# Binder mutations against endoribonuclease YbeY

The target was endoribonuclease YbeY from an Actinomycetes bacterium.

Target sequence: MTIEVNNSSGQLVPSQEVTSLLTFAMSALKLNPECDLNVGFIDDDYMTELHIKWMDEPGSTDVLSFPMDMPEKPGEVVTLGDIMISPTFAAVQAKTAGHSSDHEIFILATHGLLHIIGYDHADPEEERIMFALQEKIVEEWKQAQ

Starting minibinder: MRVVRSREEALAYLLDRAERQIRFLERRLARRPGARDRFYRRMLAEYREQRERYRRGEITEEDLRDPGMDILIIDEDGRRRFRSPYDR

Predicted starting complex, target first:
């Protein structure tokens, strides 16, 4: 198994759908399907610890991504990294945004993968490219279901 | 969960992981400035410090709690565990 999803959050999460989505996203991004990717659904206490340690910021957040490696050649197999998601925090954001918690989680997982492979949103052009790609991937995956 | 049978095996895995993380972050920071550069510099500093500790044979329990860490170390009497975010 190349995508590992672990849930220690105490919440119901769409683990099978997230695995399916990220498999689709890796193909769309031309990554070898044998690349390893880890997703951790964690509670807000642990996310707060990570947020303080790695960002020097108080409180929880929705997602933190920890990149590990990038393919240097097309088709190279590597461990891409880890995506840590708080489903509790995501549920609050989803309610504010007016969509489902599952949808928010799909967006966050795809967002995390894009950061791991080098996308950023430092300026308006990068932001437009990254968010457009993120939405495209999630929408196309939903249509392929 | 990665299961290792010795301290030497755990150190080899952790050192290899740190080297890959450092290489990625160095390449990322060599590009033009990004929005997450402060976060990546903090990660890079931490991973470089971890690499030096691993080279000296030192592993901390905090290191084993880092995201994606899921090492179970089995000592000579069959059981020794360091906690990970995935260990229940």
């Amino acid at each position: 198994m190349t995508i590992e999803v672990n849930n220690s959050s105490g919440q119901l999460v769409p683990s099978q759908e997230v695995t399916s989505l990220l498999t689709f996203a890796m193909s769309a991004l031309k990554l070898n399907p044998e690349c390893d990717l880890n997703v951790g659904f964690i509670d807000d206490d642990y996310m707060t610890e990570l947020h303080i340690k790695w960002m020097d910021e108080p409180g929880s957040t929705d997602v933190l991504s920890f990149p590990m490696d990038m393919p240097e050649k097309p088709g190279e197999v590597v461990t891409l990294g880890d995506i840590m998601i708080s489903p509790t925090f995501a549920a609050v954001q989803a309610k504010t945004a007016g969509h489902s918690s599952d949808h928010e989680i799909f967006i966050l997982a795809t967002h995390g993968l894009l950061h791991i492979i080098g996308y950023d949103h430092a300026d308006p052009e990068e932001e437009r490219i990254m968010f457009a790609l993120q939405e495209k991937i999630v929408e196309e995956w939903k249509q392929a279901q | 969960m990665r299961v290792v049978r010795s301290r030497e095996e755990a150190l080899a895995y952790l050192l290899d992981r740190a080297e890959r993380q450092i290489r990625f972050l160095e390449r990322r920071l060599a590009r033009r400035p990004g929005a997450r550069d402060r976060f990546y510099r903090r990660m890079l500093a931490e991973y470089r410090e971890q690499r030096e500790r691993y080279r000296r044979g030192e592993i901390t329990e905090e290191d084993l709690r880092d995201p994606g860490m899921d090492i179970l170390i089995i000592d000579e009497d069959g059981r020794r565990r360091f906690r990970s975010p995935y260990d229940r």

All structures and binding changes were predicted by a computational model, and none was measured.

## 1. R27I

R27I, in the binder's first helix, ranked worse than the starting design. Arg27 had formed a salt bridge with target Glu72, whereas the uncharged isoleucine found no stable partner. New contacts from binder Arg88 to target Tyr46 and Glu49 apparently did not compensate, and the mutation was dropped.

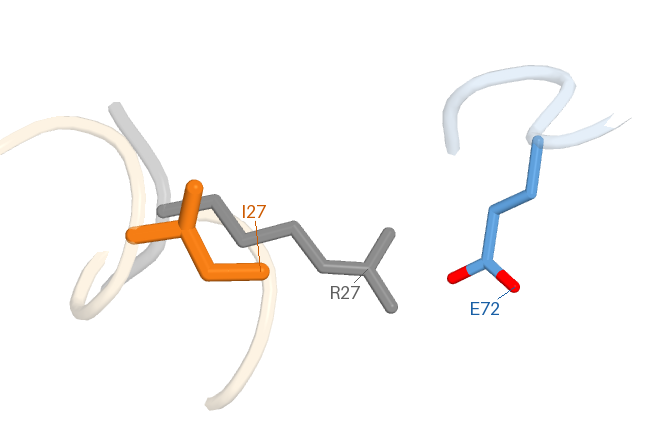
R27I beside target Glu72, with the old side chain in gray, the new one in orange and the target in blue. Here and below, any dashes link polar atoms that lie close in one sampled model; the description keeps to bonds found in a majority of the models.

## 2. A35D

A35D left computed binding about level and was not kept. In the loop after the first helix, Ala35 had touched target Ala122 and hydrogen-bonded through its backbone to target Asp120. Aspartate bonded to target His121 instead, but placed its negative charge near Asp120, and these effects may have offset each other.

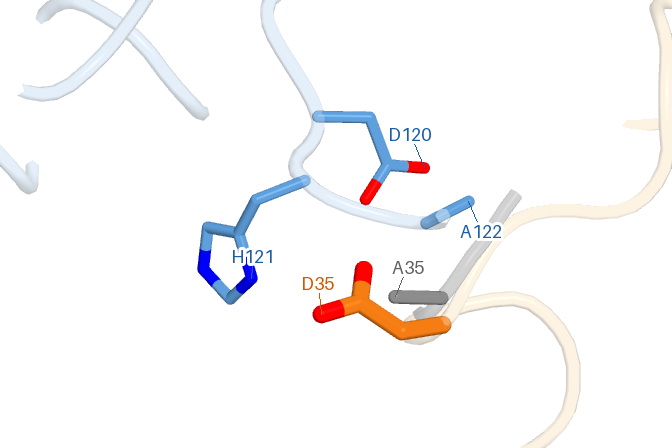
A35D with target Asp120, His121 and Ala122.

## 3. R27V

R27V came out behind in the prediction and was discarded. Like isoleucine, valine could not replace the salt bridge to target Glu72, which suggested that the charge mattered. Elsewhere, binder Arg88 reached target Tyr46, while binder Pro67 lost touch with target Met84.

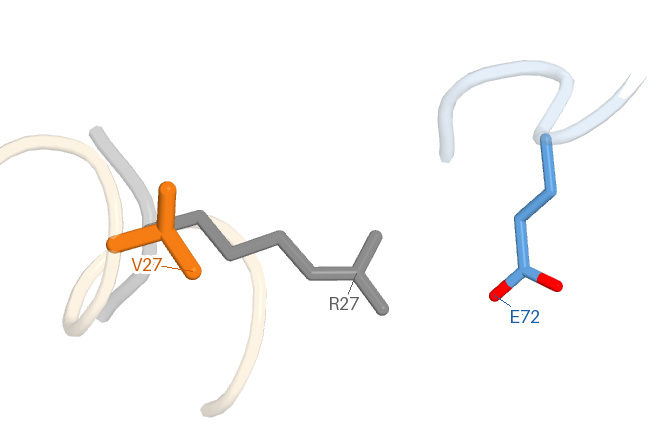
R27V with target Glu72.

## 4. R38K

R38K, in the second helix, gave a predicted loss and was set aside. Arg38 had only grazed target Asp56, and lysine made no lasting contact, a difference too small to explain the result. Farther away, binder Asp66 lost its salt bridge to target Lys53, and binder Gly68 its backbone hydrogen bond to target Asp82.

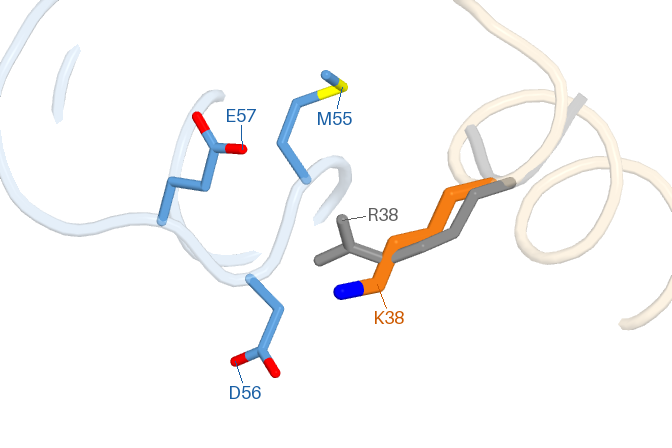
R38K with target Met55, Asp56 and Glu57.

## 5. A35M

Computed binding went down with A35M, which was dropped. Methionine kept the backbone bond to target Asp120 and leaned on target His121 in place of Ala122. Binder Arg65, Asp66 and Pro67 lost contacts with target Tyr46, Lys53 and Phe66, respectively, so the longer side chain may have shifted the binder's position.

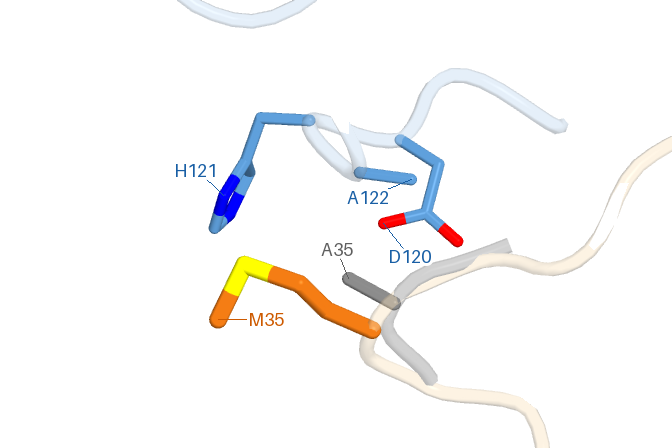
A35M with target Asp120, His121 and Ala122.

## 6. G68N

G68N, in the loop after the third helix, ranked worse and was not retained. Gly68 had hydrogen-bonded through its backbone to target Asp82; asparagine instead met target Asn38 and Val39 and bonded to the backbone of target Gly40. Binder Asp66 left target Lys53 and approached the like-charged Asp82, while binder Pro67 separated from target Phe66. Adding a side chain probably displaced this loop.

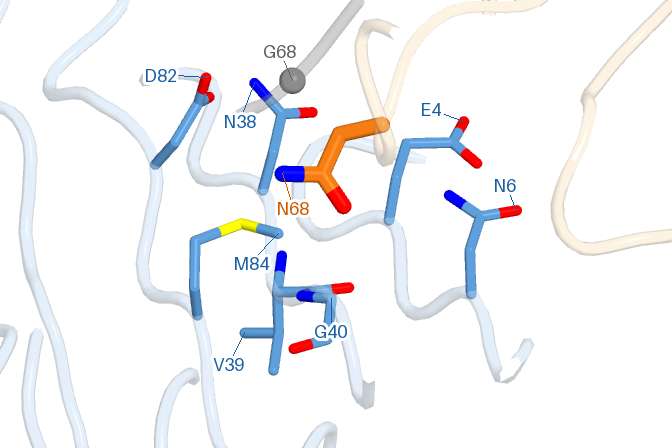
G68N, with the old binder overlaid on the new pose, near target Asn38, Val39, Gly40 and Asp82.

## 7. F24Y

F24Y produced a predicted gain and became the working design. In the first helix, Phe24 had rested against the target stretch from Pro67 to Met70. Tyrosine preserved most of that packing and added a hydrogen bond to the backbone of target Ile116. Its hydroxyl likely helped by anchoring a ring that already fitted. Binder Arg36 also gained a hydrogen bond to target His115, although binder Tyr40 lost contact with target Pro67.

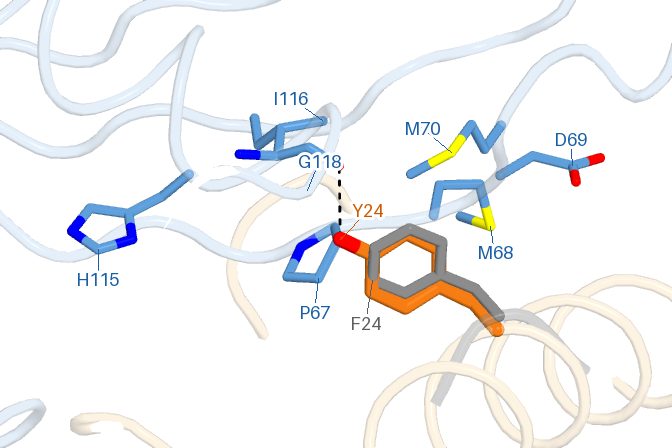
F24Y with target Pro67, Met68, Asp69, Met70 and Ile116.

## 8. Q21R

Q21R came out ahead of the working design in the prediction and was carried forward alongside F24Y. Gln21, about a helical turn from binder Tyr24, had simply lain against target Met68. Arginine kept that contact, hydrogen-bonded to the backbone of target Phe66 and Pro67, and formed a salt bridge with target Asp82. Its long, positive side chain appeared well suited to a site offering both backbone carbonyls and a carboxylate.

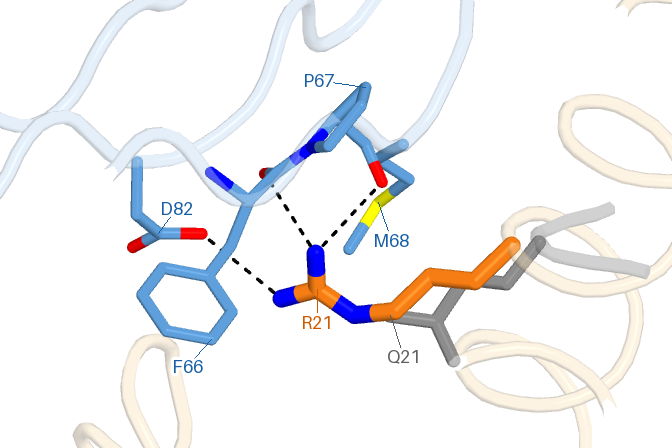
Q21R with target Phe66, Pro67, Met68 and Asp82.

## 9. R20N

R20N made little difference to computed binding, and the working design stood. Arginine and asparagine both touched target Met68 from the first helix, suggesting that this contact needed neither a long side chain nor a charge.

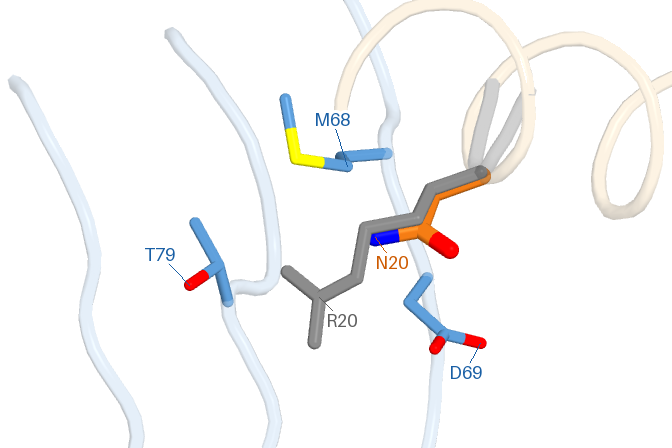
R20N with target Met68, Asp69 and Thr79.

## 10. R31V

R31V gave a predicted loss and was discarded. Arg31, in the loop after the first helix, had only brushed target Met70, and valine had no steady partner. The cost may have been indirect: binder Arg21 lost its hydrogen bonds to the backbone of target Phe66 and Pro67, and binder Glu46 no longer lay against target Lys53.

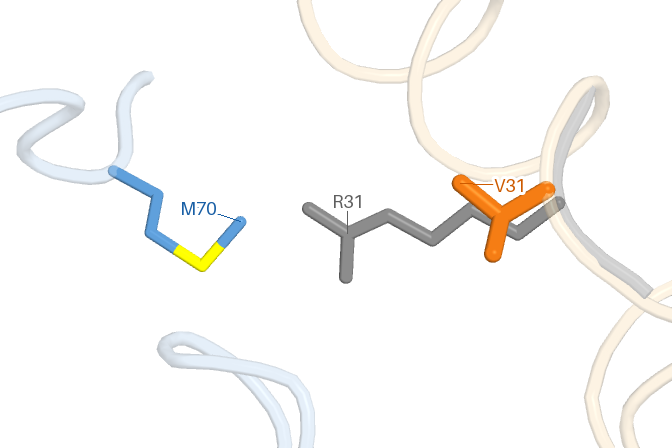
R31V with target Met70.

## 11. R38E

R38E ranked about even with the working design and was not adopted. Arg38 by now formed a salt bridge with target Asp56, which glutamate gave up, and binder Asp37 came near the like-charged target Asp120. The bridge thus seemed dispensable, and charge did not explain why lysine had fared worse in the starting design.

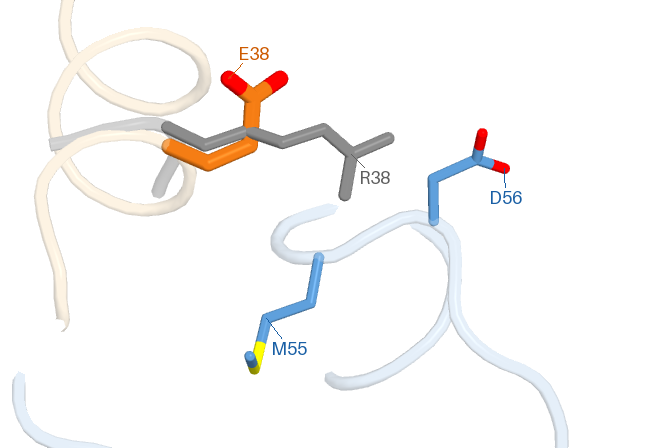
R38E with target Met55 and Asp56.

## 12. M43L

With M43L, computed binding went down, so methionine stayed. From the second helix, Met43 had reached target Trp54, Phe66 and Pro67, whereas the shorter, branched leucine missed Pro67. Binder Phe39 and Tyr40 picked up contacts in this patch, but binder Arg21 lost its bonds to the target backbone. Methionine's flexible chain probably fitted the hydrophobic surface better.

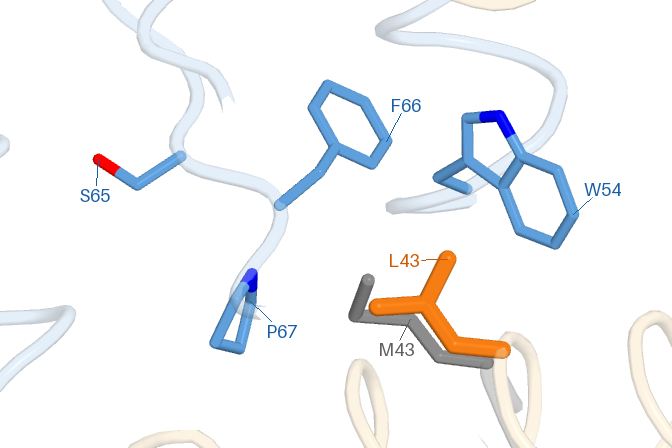
M43L with target Trp54, Ser65, Phe66 and Pro67.

## 13. E46N

E46N was neutral in the prediction and was not kept. Glu46, in the second helix, had touched target Trp54 and formed a salt bridge with target Lys53. Asparagine stayed against Trp54 and hydrogen-bonded to the Lys53 backbone, apparently an even exchange.

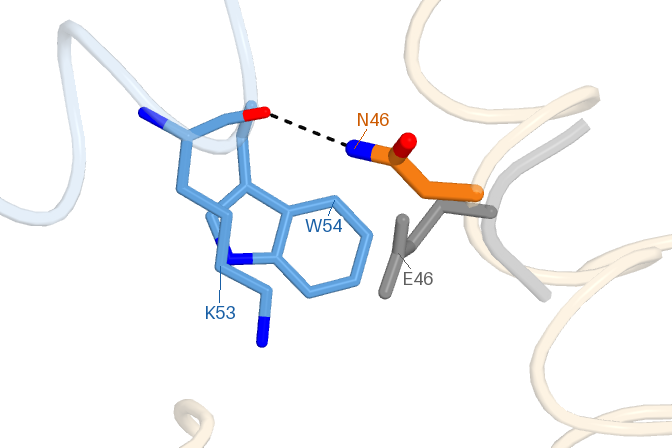
E46N with target Lys53 and Trp54.

## 14. F39W

Computed binding held steady with F39W, leaving the working design unchanged. Phe39, in the second helix, had contacted target Trp54 and Met55. Tryptophan kept only Met55, and binder Met43 lost target Pro67. The larger ring was tolerated but brought no evident advantage.

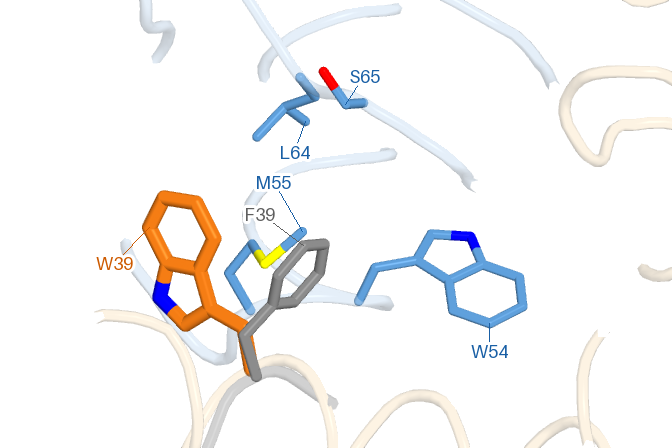
F39W with target Trp54, Met55, Leu64 and Ser65.

## 15. A35S

A35S ranked worse and was dropped. Serine kept the backbone bond to target Asp120 and added a side-chain bond to it, but lost alanine's contact with target His121. Binder Arg21 also lost its bonds to the target backbone, and binder Arg38 its bridge to target Asp56. As with methionine, the cost may have arisen elsewhere, since size alone could not explain why aspartate was tolerated.

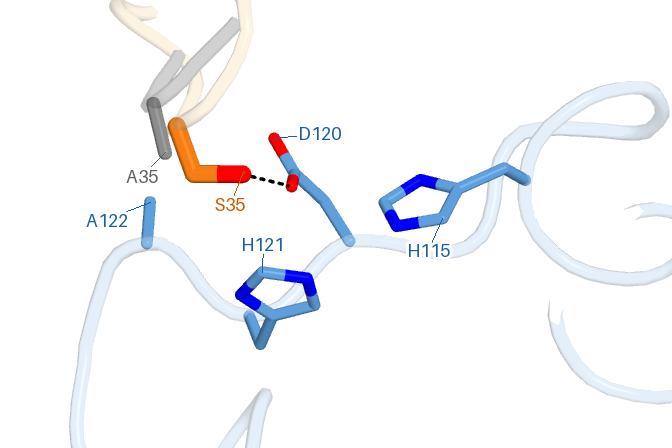
A35S with target His115, Asp120, His121 and Ala122.

## 16. D70N

D70N brought neither a predicted gain nor a loss and was not retained. Loop residue Asp70 had sat near the like-charged target Glu4, and asparagine replaced that pairing with a hydrogen bond. The repulsion may have been weak to begin with.

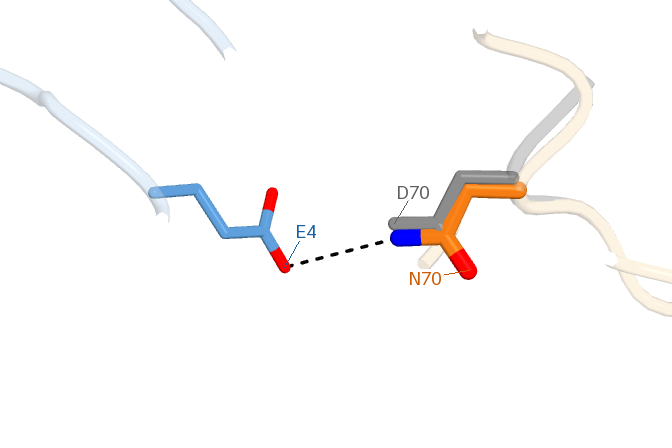
D70N with target Glu4.

## 17. Y86I

Y86I, near the binder's C terminus, came out behind in the prediction and was discarded. Tyr86 had lain against Asn6 and Met84 on the target's strands, while isoleucine only skimmed target Asn6 and Ser8. Binder Arg21 again lost its bonds to the target backbone, and binder Arg38 its salt bridge. The aromatic ring probably covered this surface better.

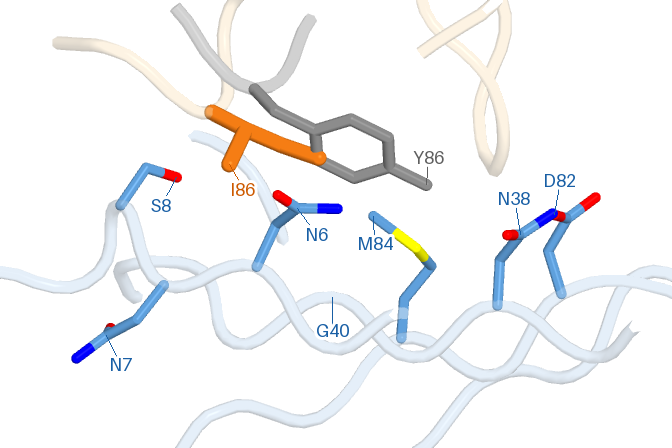
Y86I with target Asn6, Ser8 and Met84.

## 18. P85F

P85F left the ranking essentially unchanged and was not adopted. Pro85, in the same terminal loop, had touched target Tyr46. Phenylalanine met target Met84 instead, while binder Tyr86 lost that contact, so the packing seemed to be redistributed rather than extended.

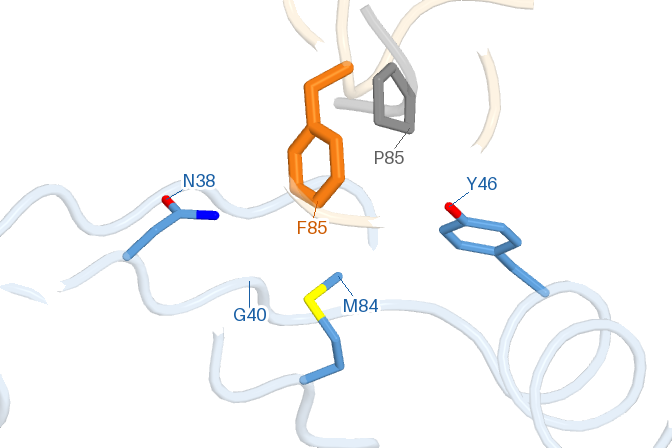
P85F with target Asn38, Gly40, Tyr46 and Met84.

## 19. R27Y

R27Y gave a predicted loss and was set aside. Tyrosine gave up the salt bridge to target Glu72 and found no replacement, although binder Tyr40 regained target Pro67. A large polar ring thus served no better than the aliphatic side chains, again pointing to arginine's charge.

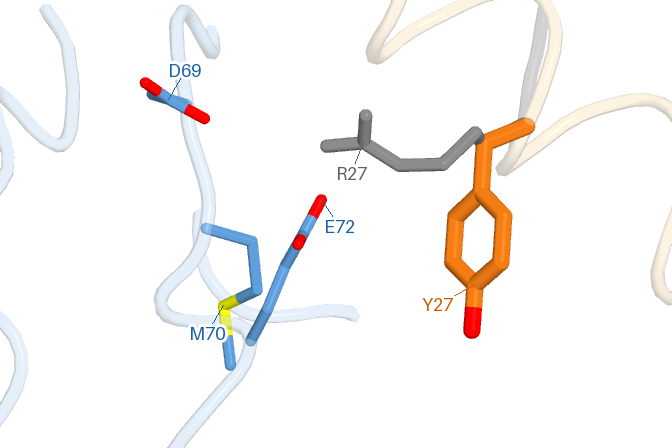
R27Y with target Asp69, Met70 and Glu72.

## Final design and target preferences

The best design carried Q21R+F24Y. It ranked far better than the start, and its interface was predicted with confidence.

Final sequence: MRVVRSREEALAYLLDRAERRIRYLERRLARRPGARDRFYRRMLAEYREQRERYRRGEITEEDLRDPGMDILIIDEDGRRRFRSPYDR

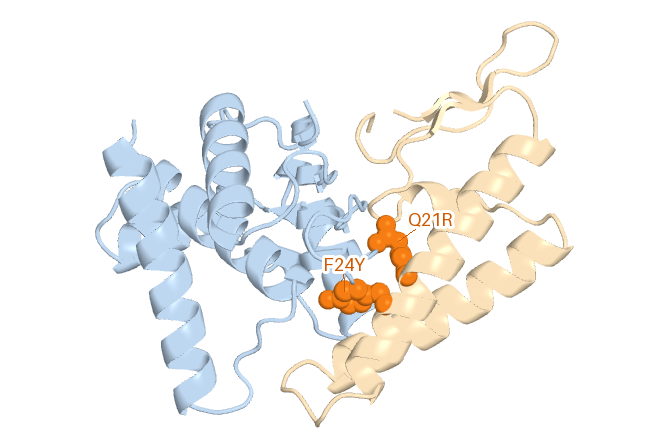
The final complex, with the target in pale blue, the binder in pale orange and the mutated side chains as orange spheres.

The predictions favored a first helix that combined packing along target Pro67 to Met70 with polar anchors. These were binder Arg21 reaching target Asp82 and the backbone of Phe66 and Pro67, binder Tyr24 bonding to the target Ile116 backbone, and binder Arg27 pairing with target Glu72. They also favored a flexible hydrophobic side chain, binder Met43, against target Trp54, Phe66 and Pro67, glycine at binder position 68 beside target Asp82, and an aromatic Tyr86 over target Asn6 and Met84.

Binder positions 20, 39, 46, 70 and 85 tolerated the replacements tried, without predicted benefit. The predictions argued against uncharged residues at binder position 27, leucine at 43, asparagine at 68 and isoleucine at 86. Valine at 31, methionine or serine at 35 and lysine at 38 were also disfavored, for less clear reasons. New hydrogen bonds alone were not enough: they accompanied predicted gains where the existing packing and anchors largely survived.